Substitutions in an antibody Fv designed against a Pontibacter STAS/SEC14 domain-containing protein

The target is a STAS/SEC14 domain-containing protein from Pontibacter: MSENAPDYIRIHVNREKHLMHSIWLRDVSSEQLRAGVLQFLQIIQQEDIWYWIVDARLLRSPSVTDQRWILKEVSPVLIASNLRKLARIGNSDVFTYMAYENIVEKTHEQFTVKTAFAQFTTYEAALNWINLID

The starting Fv, with heavy and light chains each numbered sequentially: VH: DVKLVESGGGLVKLGGSLKLSCAASGFEFEYNYMSWVRQTPEKRLELVATISPSGSLKYHPDTMKGRFTISRDNAKNTLYLQMSSLKSEDTALYYCARLGVPSSGKSTYWGQGTTLTVSS VL: DVVMTQTPLSLPVSLGDPASISCRSSQSVLYNGVITILHWYLQKPGQSPKLLIYKVSDRLSGVPDKFSGSGSGTDFTLKISRVEAEDQGVYFCSQGNFLKSTFGGGTKLEIK

Backbone model:
């Protein structure tokens, strides 16, 4: 699998709906996590993406180092994009849920945030939330 | 208006060191990946380095690795390139650039460049 | 690393004639089956590079429609329908994400 098409992620874009659906296909190393996330950010930056559903049900809790990386590197890119809603689909692990809630809280402390964030355990719930008309 | 203004170029002996600077204005510098790109005397463009918004993620091509270090100061809206162990093939015009094309459709940003000449 | 090969390196063209520039990548630049980040730049004499075409075929605002980009996979083309004096300069293709980019060797277009 080439560097441009990693075998641990899958990405679907519906350009008419401005929707990106990204899927982690297995648990990954920190290096793979960061590489995959950079692929998502490239698409968000280069396409007119308003809604992002990321299916992270197969990922384990991020390390403290990975949480810091996400806050520092990912948040500014998302804030500068056209992204309106980001839905994360996770498993029921409370520690993982709280790690991402803490990242969002710290993002609000450090940046002016326009993107709405929410976490779900199913694709249906995430999609229903994305489809709510503002 | 967007401006990127490079400075610090000049004539340097083989094996010497030099630090380039780029002053940025007219856009949210701190939210952007920033790059140094050089243009050789043969007019070829080569990426020299890229740095993430926070400065914690840096990329240098293998040919630059260990000799060149990109850095940034977001409080001063300034990008830097520390160069050492300079070789004759490092002679080039060095551009400060933002190479990403945001979804808003804005262009890439390039400065006017600063010239490095490496002499024996 | 992805190597970008441009042809021709030198392109003398009569005023008003069409021009065509080829860019070939050493591997597919279609990222995740979703996006091809292939750009075209023009560097006019004495100026820095300026973006003309992004994502293979999308013209930047203010770029005349005489410039068109096409291609897929590893083979890409920039066409100029009628060359004018202000089109002279060096054309570059590029590929890459916002962290890594590689450039073609350039094509010098000039009126003969």
């Amino acid at each position: 699998m080439s560097e441009n098409a990693p075998d641990y992620i899958r990405i679907h874009v519906n350009r008419e709906k401005h929707l990106m659906h990204s899927i982690w296909l297995r648990d990954v190393s920190s290096e793979q996590l960061r590489a995959g996330v950079l692929q998502f950010l490239q698409i968000i930056q280069q396409e007119d993406i308003w809604y992002w559903i990321v299916d992270a049900r197969l990922l384990r809790s991020p390390s403290v180092t990975d949480q810091r990386w996400i806050l520092k590197e990912v948040s500014p890119v998302l804030i500068a994009s056209n992204l309106r809603k980001l839905a994360r689909i996770g498993n029921s692990d409370v520690f993982t849920y709280m790690a991402y809630e803490n990242i969002v809280e710290k993002t609000h402390e450090q940046f002016t945030v326009k993107t709405a964030f929410a976490q779900f355990t199913t694709y249906e719930a995430a999609l229903n939330w994305i489809n709510l008309i503002d | 208006d967007v401006k990127l203004v490079e400075s610090g170029g000049g004539l340097v002996k083989l094996g010497g060191s030099l630090k380039l600077s780029c002053a940025a204005s007219g856009f949210e510098f701190e939210y952007n990946y920033m790059s140094w790109v050089r243009q050789t005397p043969e007019k070829r463009l080569e990426l020299v380095a890229t740095i993430s918004p926070s400065g914690s993620l840096k990329y240098h091509p293998d040919t630059m690795k260990g000799r060149f270090t990109i850095s940034r100061d977001n409080a001063k809206n300034t990008l830097y390139l520390q160069m050492s162990s300079l070789k004759s093939e490092d002679t080039a015009l060095y551009y400060c650039a933002r190479l990403g094309v945001p979804s808003s459709g804005k262009s890439t940003y390039w400065g006017q460049g600063t010239t490095l000449t490496v002499s024996s | 690393d992805v190597v970008m090969t441009q042809t021709p390196l030198s392109l003398p063209v009569s005023l008003g004639d069409p021009a065509s520039i080829s860019c070939r990548s050493s591997q597919s630049v279609l990222y995740n089956g979703v996006i091809t980040i292939l750009h075209w730049y023009l560097q006019k004499p004495g100026q820095s590079p300026k973006l003309l075409i992004y994502k293979v075929s999308d013209r930047l605002s203010g770029v005349p429609d005489k410039f068109s980009g096409s291609g897929s996979g590893t083979d890409f083309t920039l066409k100029i329908s009628r060359v004018e004096a202000e089109d002279q300069g060096v054309y570059f293709c590029s590929q890459g994400n916002f962290l890594k980019s590689t450039f073609g060797g350039g094509t010098k277009l000039e009126i003969k």

All structures and binding changes described here are computed predictions, not measurements.

The first variant is heavy p.Ser103Thr. This CDR-H3 serine makes a backbone-to-backbone hydrogen bond with target Gln45 and packs against target Glu47 and Asp48. The substitution is predicted to impair binding severely, and the starting design remains the running best. No reliable bound structure emerges. Threonine keeps the hydroxyl but adds a methyl group beside the backbone, which may crowd a spot where the two main chains meet.

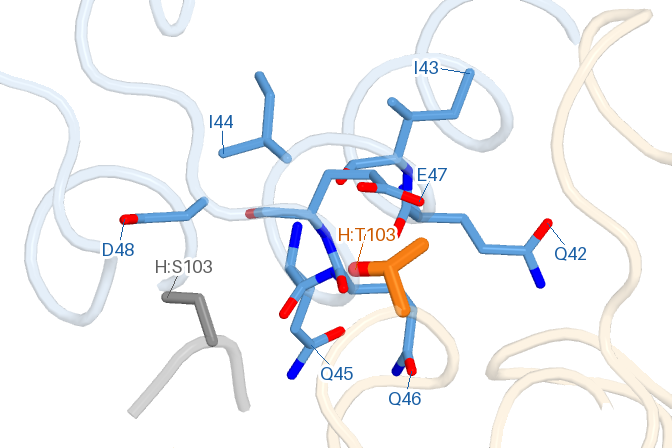
Heavy p.Ser103Thr near target Gln45, Glu47 and Asp48, with the old side chain gray, the new one orange and target residues blue. Here and below, any dashes link polar atoms that lie close in one sampled model; the discussion ignores those that don't recur across predictions.

In heavy p.Pro53Arg / light p.Gly96Asn, the CDR-H2 proline being replaced rests on target Pro76, while the CDR-L3 glycine only grazes target Gln42. This variant scores far below the running best and is dropped. Its placement on the target is uncertain. Both substitutions add bulk, so either could obstruct a close approach.

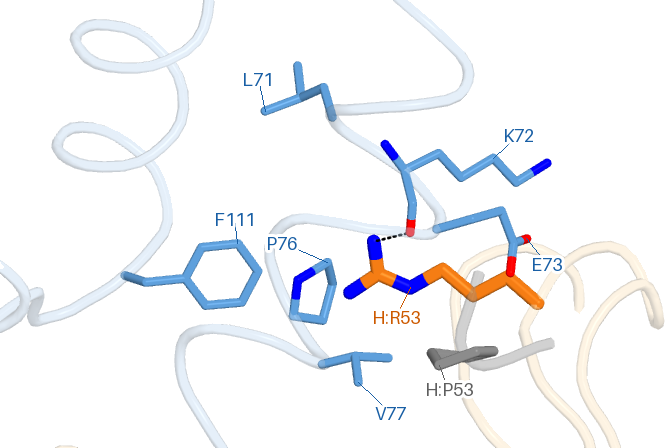
Heavy p.Pro53Arg near target Lys72, Glu73 and Pro76.

Light p.Asn97Arg alters a CDR-L3 residue that packs against target Gln42. It is predicted to impair binding and is not kept. The arginine forms a salt bridge with target Glu3, but the Gln42 packing goes, as do the contacts of heavy Leu57 with target Leu38, light Ser28 with target Asn4, and light Phe98 with target Leu41. One new charge pair apparently cannot repay these scattered losses.

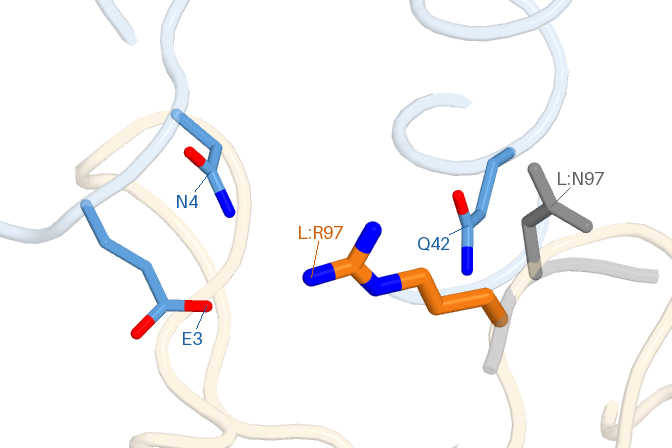
Light p.Asn97Arg with target Glu3, Asn4 and Gln42.

Heavy p.Pro102Arg / p.Ser104Thr changes two CDR-H3 residues: the proline just brushes target Gln45, and the serine has no consistent contact. The pair scores above the starting design and becomes the running best. Heavy Arg102 lightly touches target Gln45 and Ala80, heavy Thr104 lightly touches target Asn82, and heavy Ser103 between them gains a hydrogen bond to the backbone of target Glu47. The loop may be seated better, though neither substitution can be credited alone.

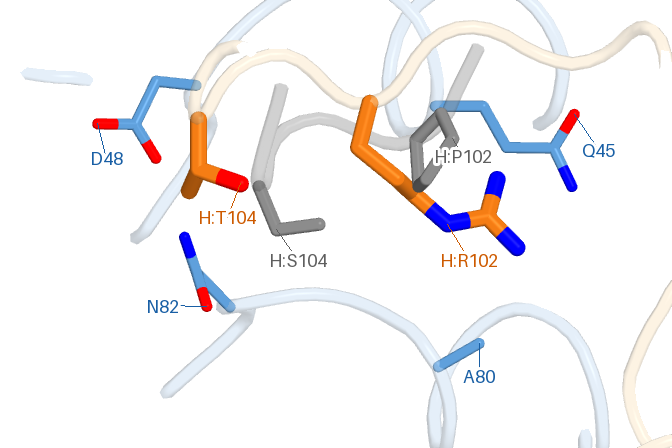
Heavy p.Pro102Arg / p.Ser104Thr with target Gln45, Asp48, Ala80 and Asn82.

Next comes light p.Leu30Ile / p.Phe98Tyr. The leucine has marginal contact with target Asn4, and in the running best the phenylalanine lies against target Gln45. The variant is predicted to impair binding, so both substitutions are set aside. Light Ile30 remains marginal, and light Tyr98 packs against target Gln42 as well as Gln45. These contacts do not explain the decline.

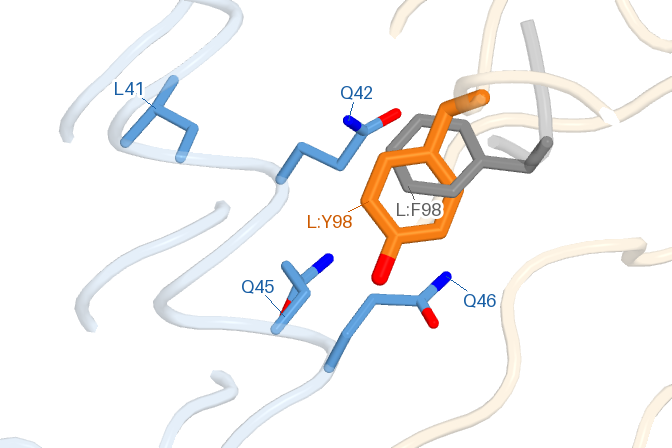
Light p.Phe98Tyr with target Leu41, Gln42, Gln45 and Gln46.

Light p.Val34Ile lengthens a CDR-L1 side chain that sits against target Ile11, Val13 and Ile43, while its backbone hydrogen-bonds to target Arg15. It scores below the running best, and valine stays. Isoleucine makes the same contacts and finds no new partner. Perhaps valine already fills this hydrophobic patch, leaving little room for another carbon.

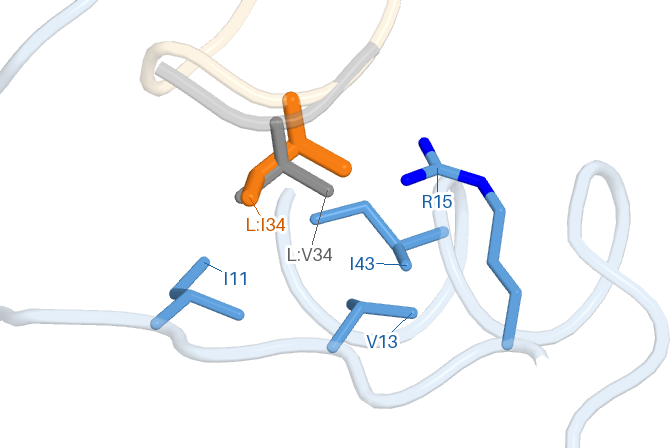
Light p.Val34Ile with target Ile11, Val13, Arg15 and Ile43.

Heavy p.Pro53Glu / p.Ser56Tyr replaces the proline on target Pro76 and a CDR-H2 serine that hydrogen-bonds to target Glu73. Binding is predicted to be greatly impaired, and the running best stands. The model finds no convincing complex. The new glutamate might be repelled by target Glu73, or tyrosine might be too long to reproduce the serine's hydrogen bond.

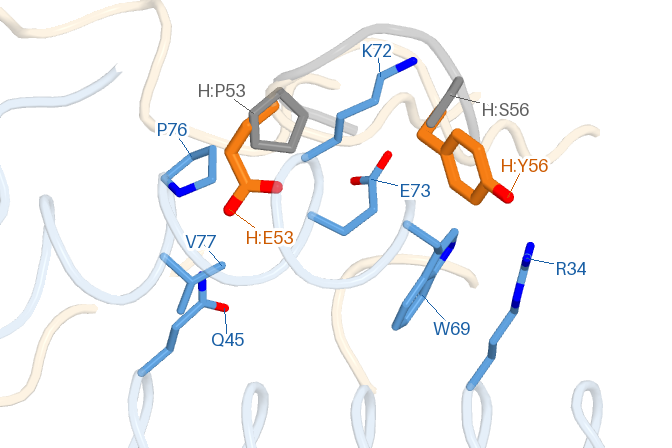
Heavy p.Pro53Glu / p.Ser56Tyr near target Trp69, Lys72, Glu73 and Pro76.

Heavy p.Pro53Ala changes the same proline, with its contact to target Pro76, on its own. This substitution is predicted to improve binding and joins the running best. Alanine still packs against target Pro76, so the contacts offer no explanation. Removing the proline ring may let the loop settle more comfortably. The earlier arginine and glutamate results fit a preference for a small residue here, although each came with a second substitution.

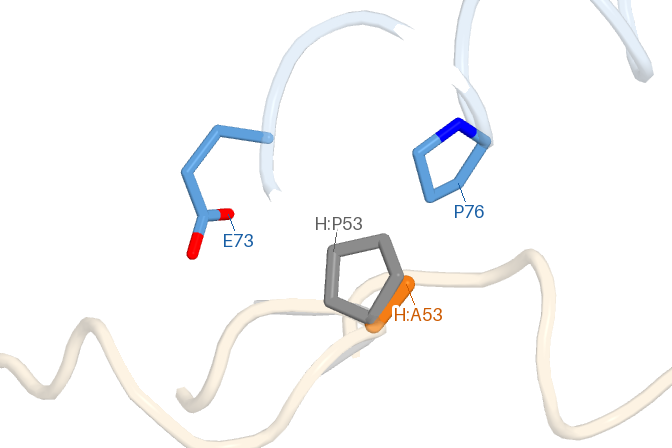
Heavy p.Pro53Ala with target Glu73 and Pro76.

Heavy p.Tyr33Glu concerns a CDR-H1 tyrosine at the fringe of target Leu38 and Glu73. It scores far below the running best and is discarded. No dependable binding arrangement is found. A carboxylate would plausibly suit neither the nonpolar leucine nor the acidic glutamate, and the lost ring may also have supported neighboring binder loops.

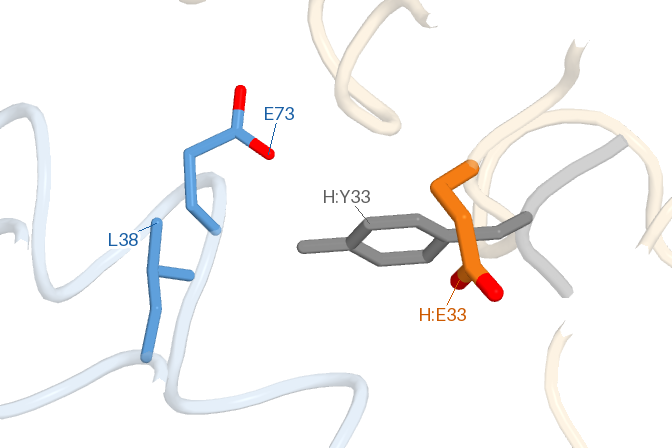
Heavy p.Tyr33Glu near target Leu38 and Glu73.

With light p.Tyr31Ser, the residue replaced is a CDR-L1 tyrosine that packs against target Asn4. The change is predicted to impair binding sharply and is not carried forward. The Fv has no well-defined position on the target. Serine retains a hydroxyl but has neither the reach nor the surface of the ring, which suggests that the ring is the important part.

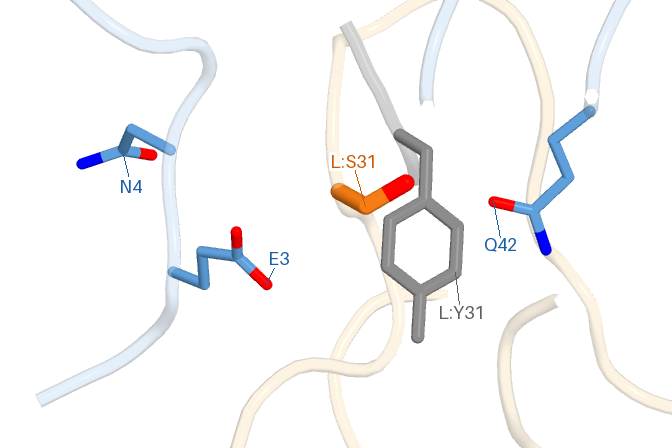
Light p.Tyr31Ser near target Glu3, Asn4 and Gln42.

Heavy p.Ser52Glu / p.Arg102Lys exchanges two hydrogen-bonding residues: in the running best, the serine bonds to target Glu73 and the arginine to target Gln45. The variant scores far lower, leaving the running best unchanged. Its complex cannot be modelled with confidence. Glutamate would set one negative charge against another, while lysine keeps arginine's charge but lacks its broad hydrogen-bonding group. Either could contribute.

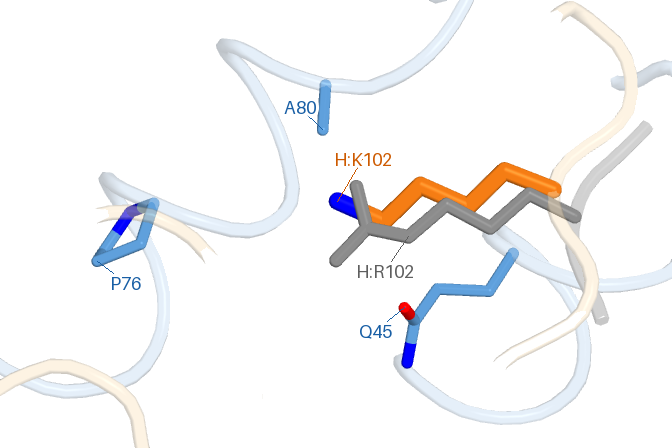
Heavy p.Arg102Lys near target Gln45, Pro76 and Ala80.

In heavy p.Tyr31Arg / p.Thr104Ser, the tyrosine covers target Pro76 and Ile79. The threonine, in the current model, hydrogen-bonds to the backbone of target Ala80 and packs against target Ser81. Together the substitutions are predicted to impair binding heavily, and neither is kept. No trustworthy structure results. Since the starting design docks with heavy Ser104, suspicion falls more on the charged arginine facing a nonpolar patch, but the pair does not isolate it.

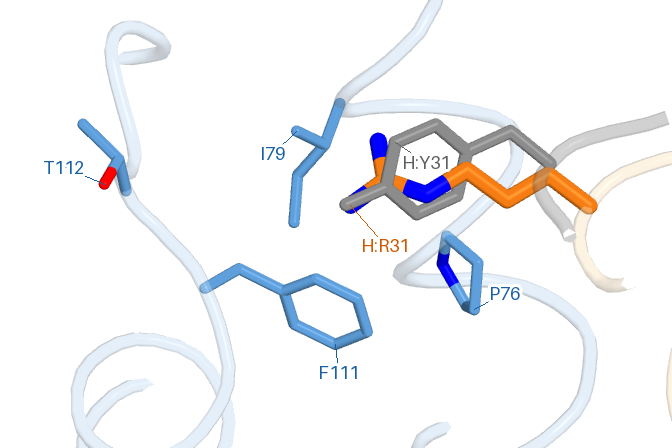
Heavy p.Tyr31Arg near target Pro76, Ile79 and Phe111.

Heavy p.Leu57Val / light p.Tyr31Phe shortens a CDR-H2 leucine that lies on target Leu38 and removes the hydroxyl from the tyrosine at target Asn4. This variant scores above the running best and replaces it. Heavy Val57 touches target Trp69 and Glu73 as well as Leu38, and light Phe31 packs against target Gln39, Gln42 and Ile43. Heavy Arg102 gains a hydrogen bond to the backbone of target Ala80, and light Asn97 packs on target Gln42 while light Ile37 loses that contact. Both trimmed side chains seem to nestle closer to the target's helices, and their shares of the gain are unknown.

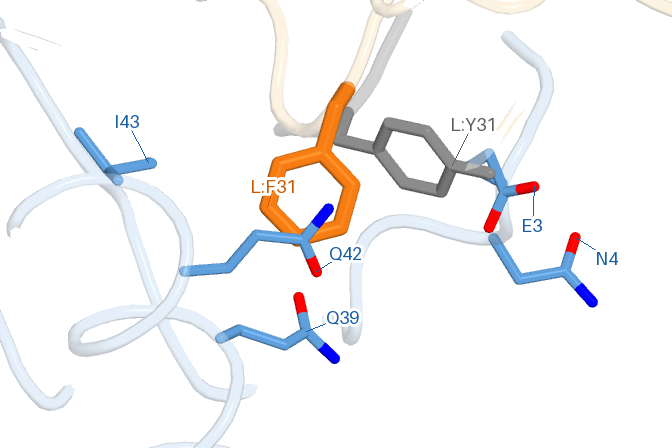
Light p.Tyr31Phe with target Asn4, Gln39, Gln42 and Ile43.

Heavy p.Ser52Tyr / p.Ser103Phe puts rings in place of two serines. The first hydrogen-bonds to target Glu73; the second bonds to the backbones of target Gln45 and Glu47 and packs against target Glu47 and Asp48. The pair scores far below the running best and is dropped. It yields no credible complex. As in the earlier variants at these positions, larger side chains may not fit where serine bonds at short range.

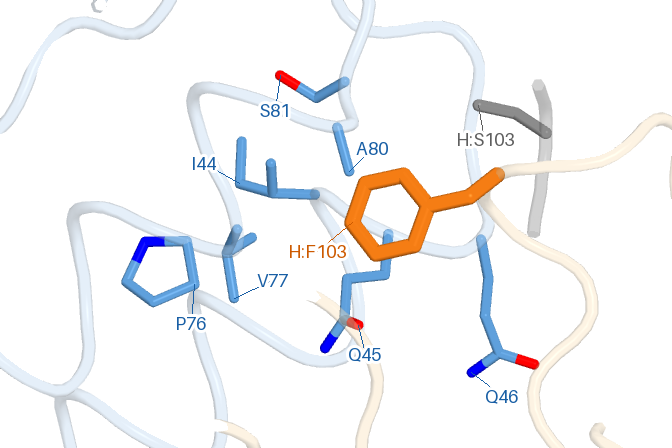
Heavy p.Ser103Phe near target Ile44, Gln45, Gln46 and Ala80.

Heavy p.Val57Ile / p.Thr104Phe enlarges the valine on target Leu38, Trp69 and Glu73, along with a threonine that now only skims target Ala80 and Asn82. A large impairment of binding is predicted, so the running best holds. Heavy Ile57 loses target Trp69, and heavy Phe104 merely grazes target Asp48. Heavy Ser103 loses its backbone bond to target Gln45 and its packing on target Glu47, and light Lys55 comes close to the like charge of target Arg15. Added packing of heavy Arg102 on target Ala80 and light Asn32 on target Ala5 apparently cannot offset what looks like a displaced CDR-H3.

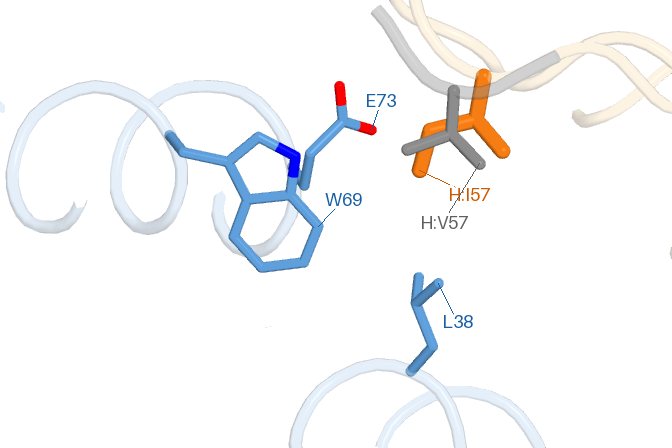
Heavy p.Val57Ile with target Leu38, Trp69 and Glu73.

Heavy p.Gly100Ile / light p.Phe98Ile replaces a CDR-H3 glycine with no stable contact and the phenylalanine that now lies against target Gln42 and Gln45. The variant is predicted to improve binding and becomes the running best. Heavy Ile100 packs against target Gln45 and Gln46. Light Ile98 packs against target Leu41 and Gln42, and its backbone hydrogen-bonds to that glutamine. Light Ile37 regains target Gln42 and light Lys100 packs on target Glu3, while heavy Val57 loses target Leu38, light Ile35 loses target Gln46 and light Asn97 loses target Gln42. The two isoleucines probably work by sharing out the helix surface, one filling unused space and the other allowing a closer backbone approach.

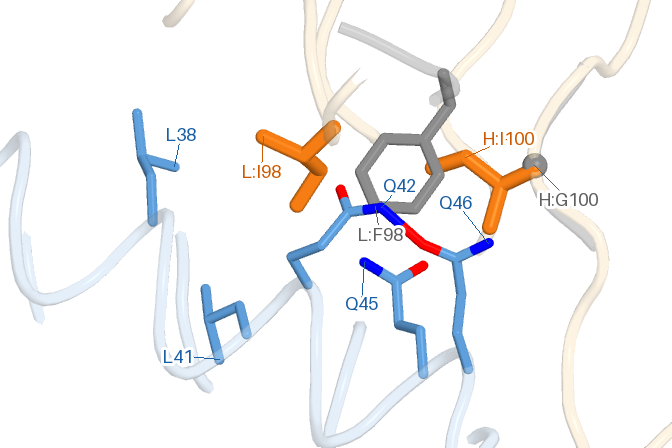
Heavy p.Gly100Ile / light p.Phe98Ile with target Leu41, Gln42, Gln45 and Gln46.

This variant is the best overall. It scores far above the starting design, has a confidently predicted interface, and carries heavy p.Pro53Ala / p.Leu57Val / p.Gly100Ile / p.Pro102Arg / p.Ser104Thr and light p.Tyr31Phe / p.Phe98Ile.

Its sequence is: VH: DVKLVESGGGLVKLGGSLKLSCAASGFEFEYNYMSWVRQTPEKRLELVATISASGSVKYHPDTMKGRFTISRDNAKNTLYLQMSSLKSEDTALYYCARLIVRSTGKSTYWGQGTTLTVSS VL: DVVMTQTPLSLPVSLGDPASISCRSSQSVLFNGVITILHWYLQKPGQSPKLLIYKVSDRLSGVPDKFSGSGSGTDFTLKISRVEAEDQGVYFCSQGNILKSTFGGGTKLEIK

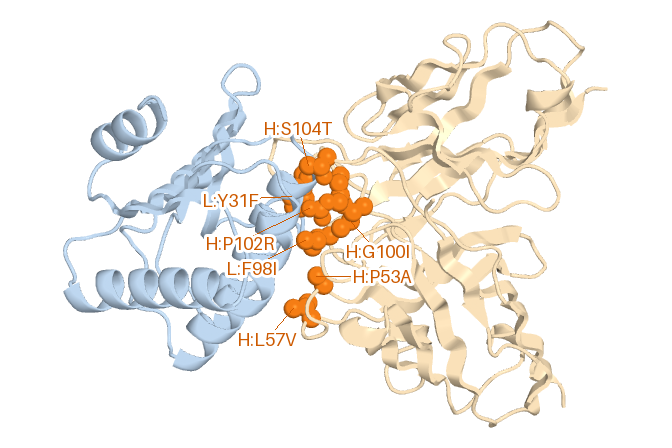
The final complex, with the target pale blue, the binder pale orange and side chains that differ from the start as orange spheres.

The predictions favor a binder that covers the target helix from Gln39 to Gln46 with well-fitted nonpolar side chains: an aromatic ring at light 31, and isoleucines at light 98 and heavy 100 taken together. Beside it, valine at light 34 suits target Ile11, Val13 and Ile43. On the helix bearing target Lys72, Glu73 and Pro76, they favor small residues, with serines at heavy 52, 54 and 56 for hydrogen bonds, alanine at heavy 53 and valine at heavy 57, flanked by tyrosines at heavy 31 and 33. Heavy Ser103, between Arg102 and Thr104, ties CDR-H3 to the target backbone, and light Lys55 and Lys100 pair with target Glu47 and Glu3.

The predictions disfavor acidic residues near target Glu73, extra bulk at the closely bonded serines or light 34, loss of the ring at light 31, and a new salt bridge bought at the cost of existing packing. Preferences drawn only from paired substitutions are the least certain.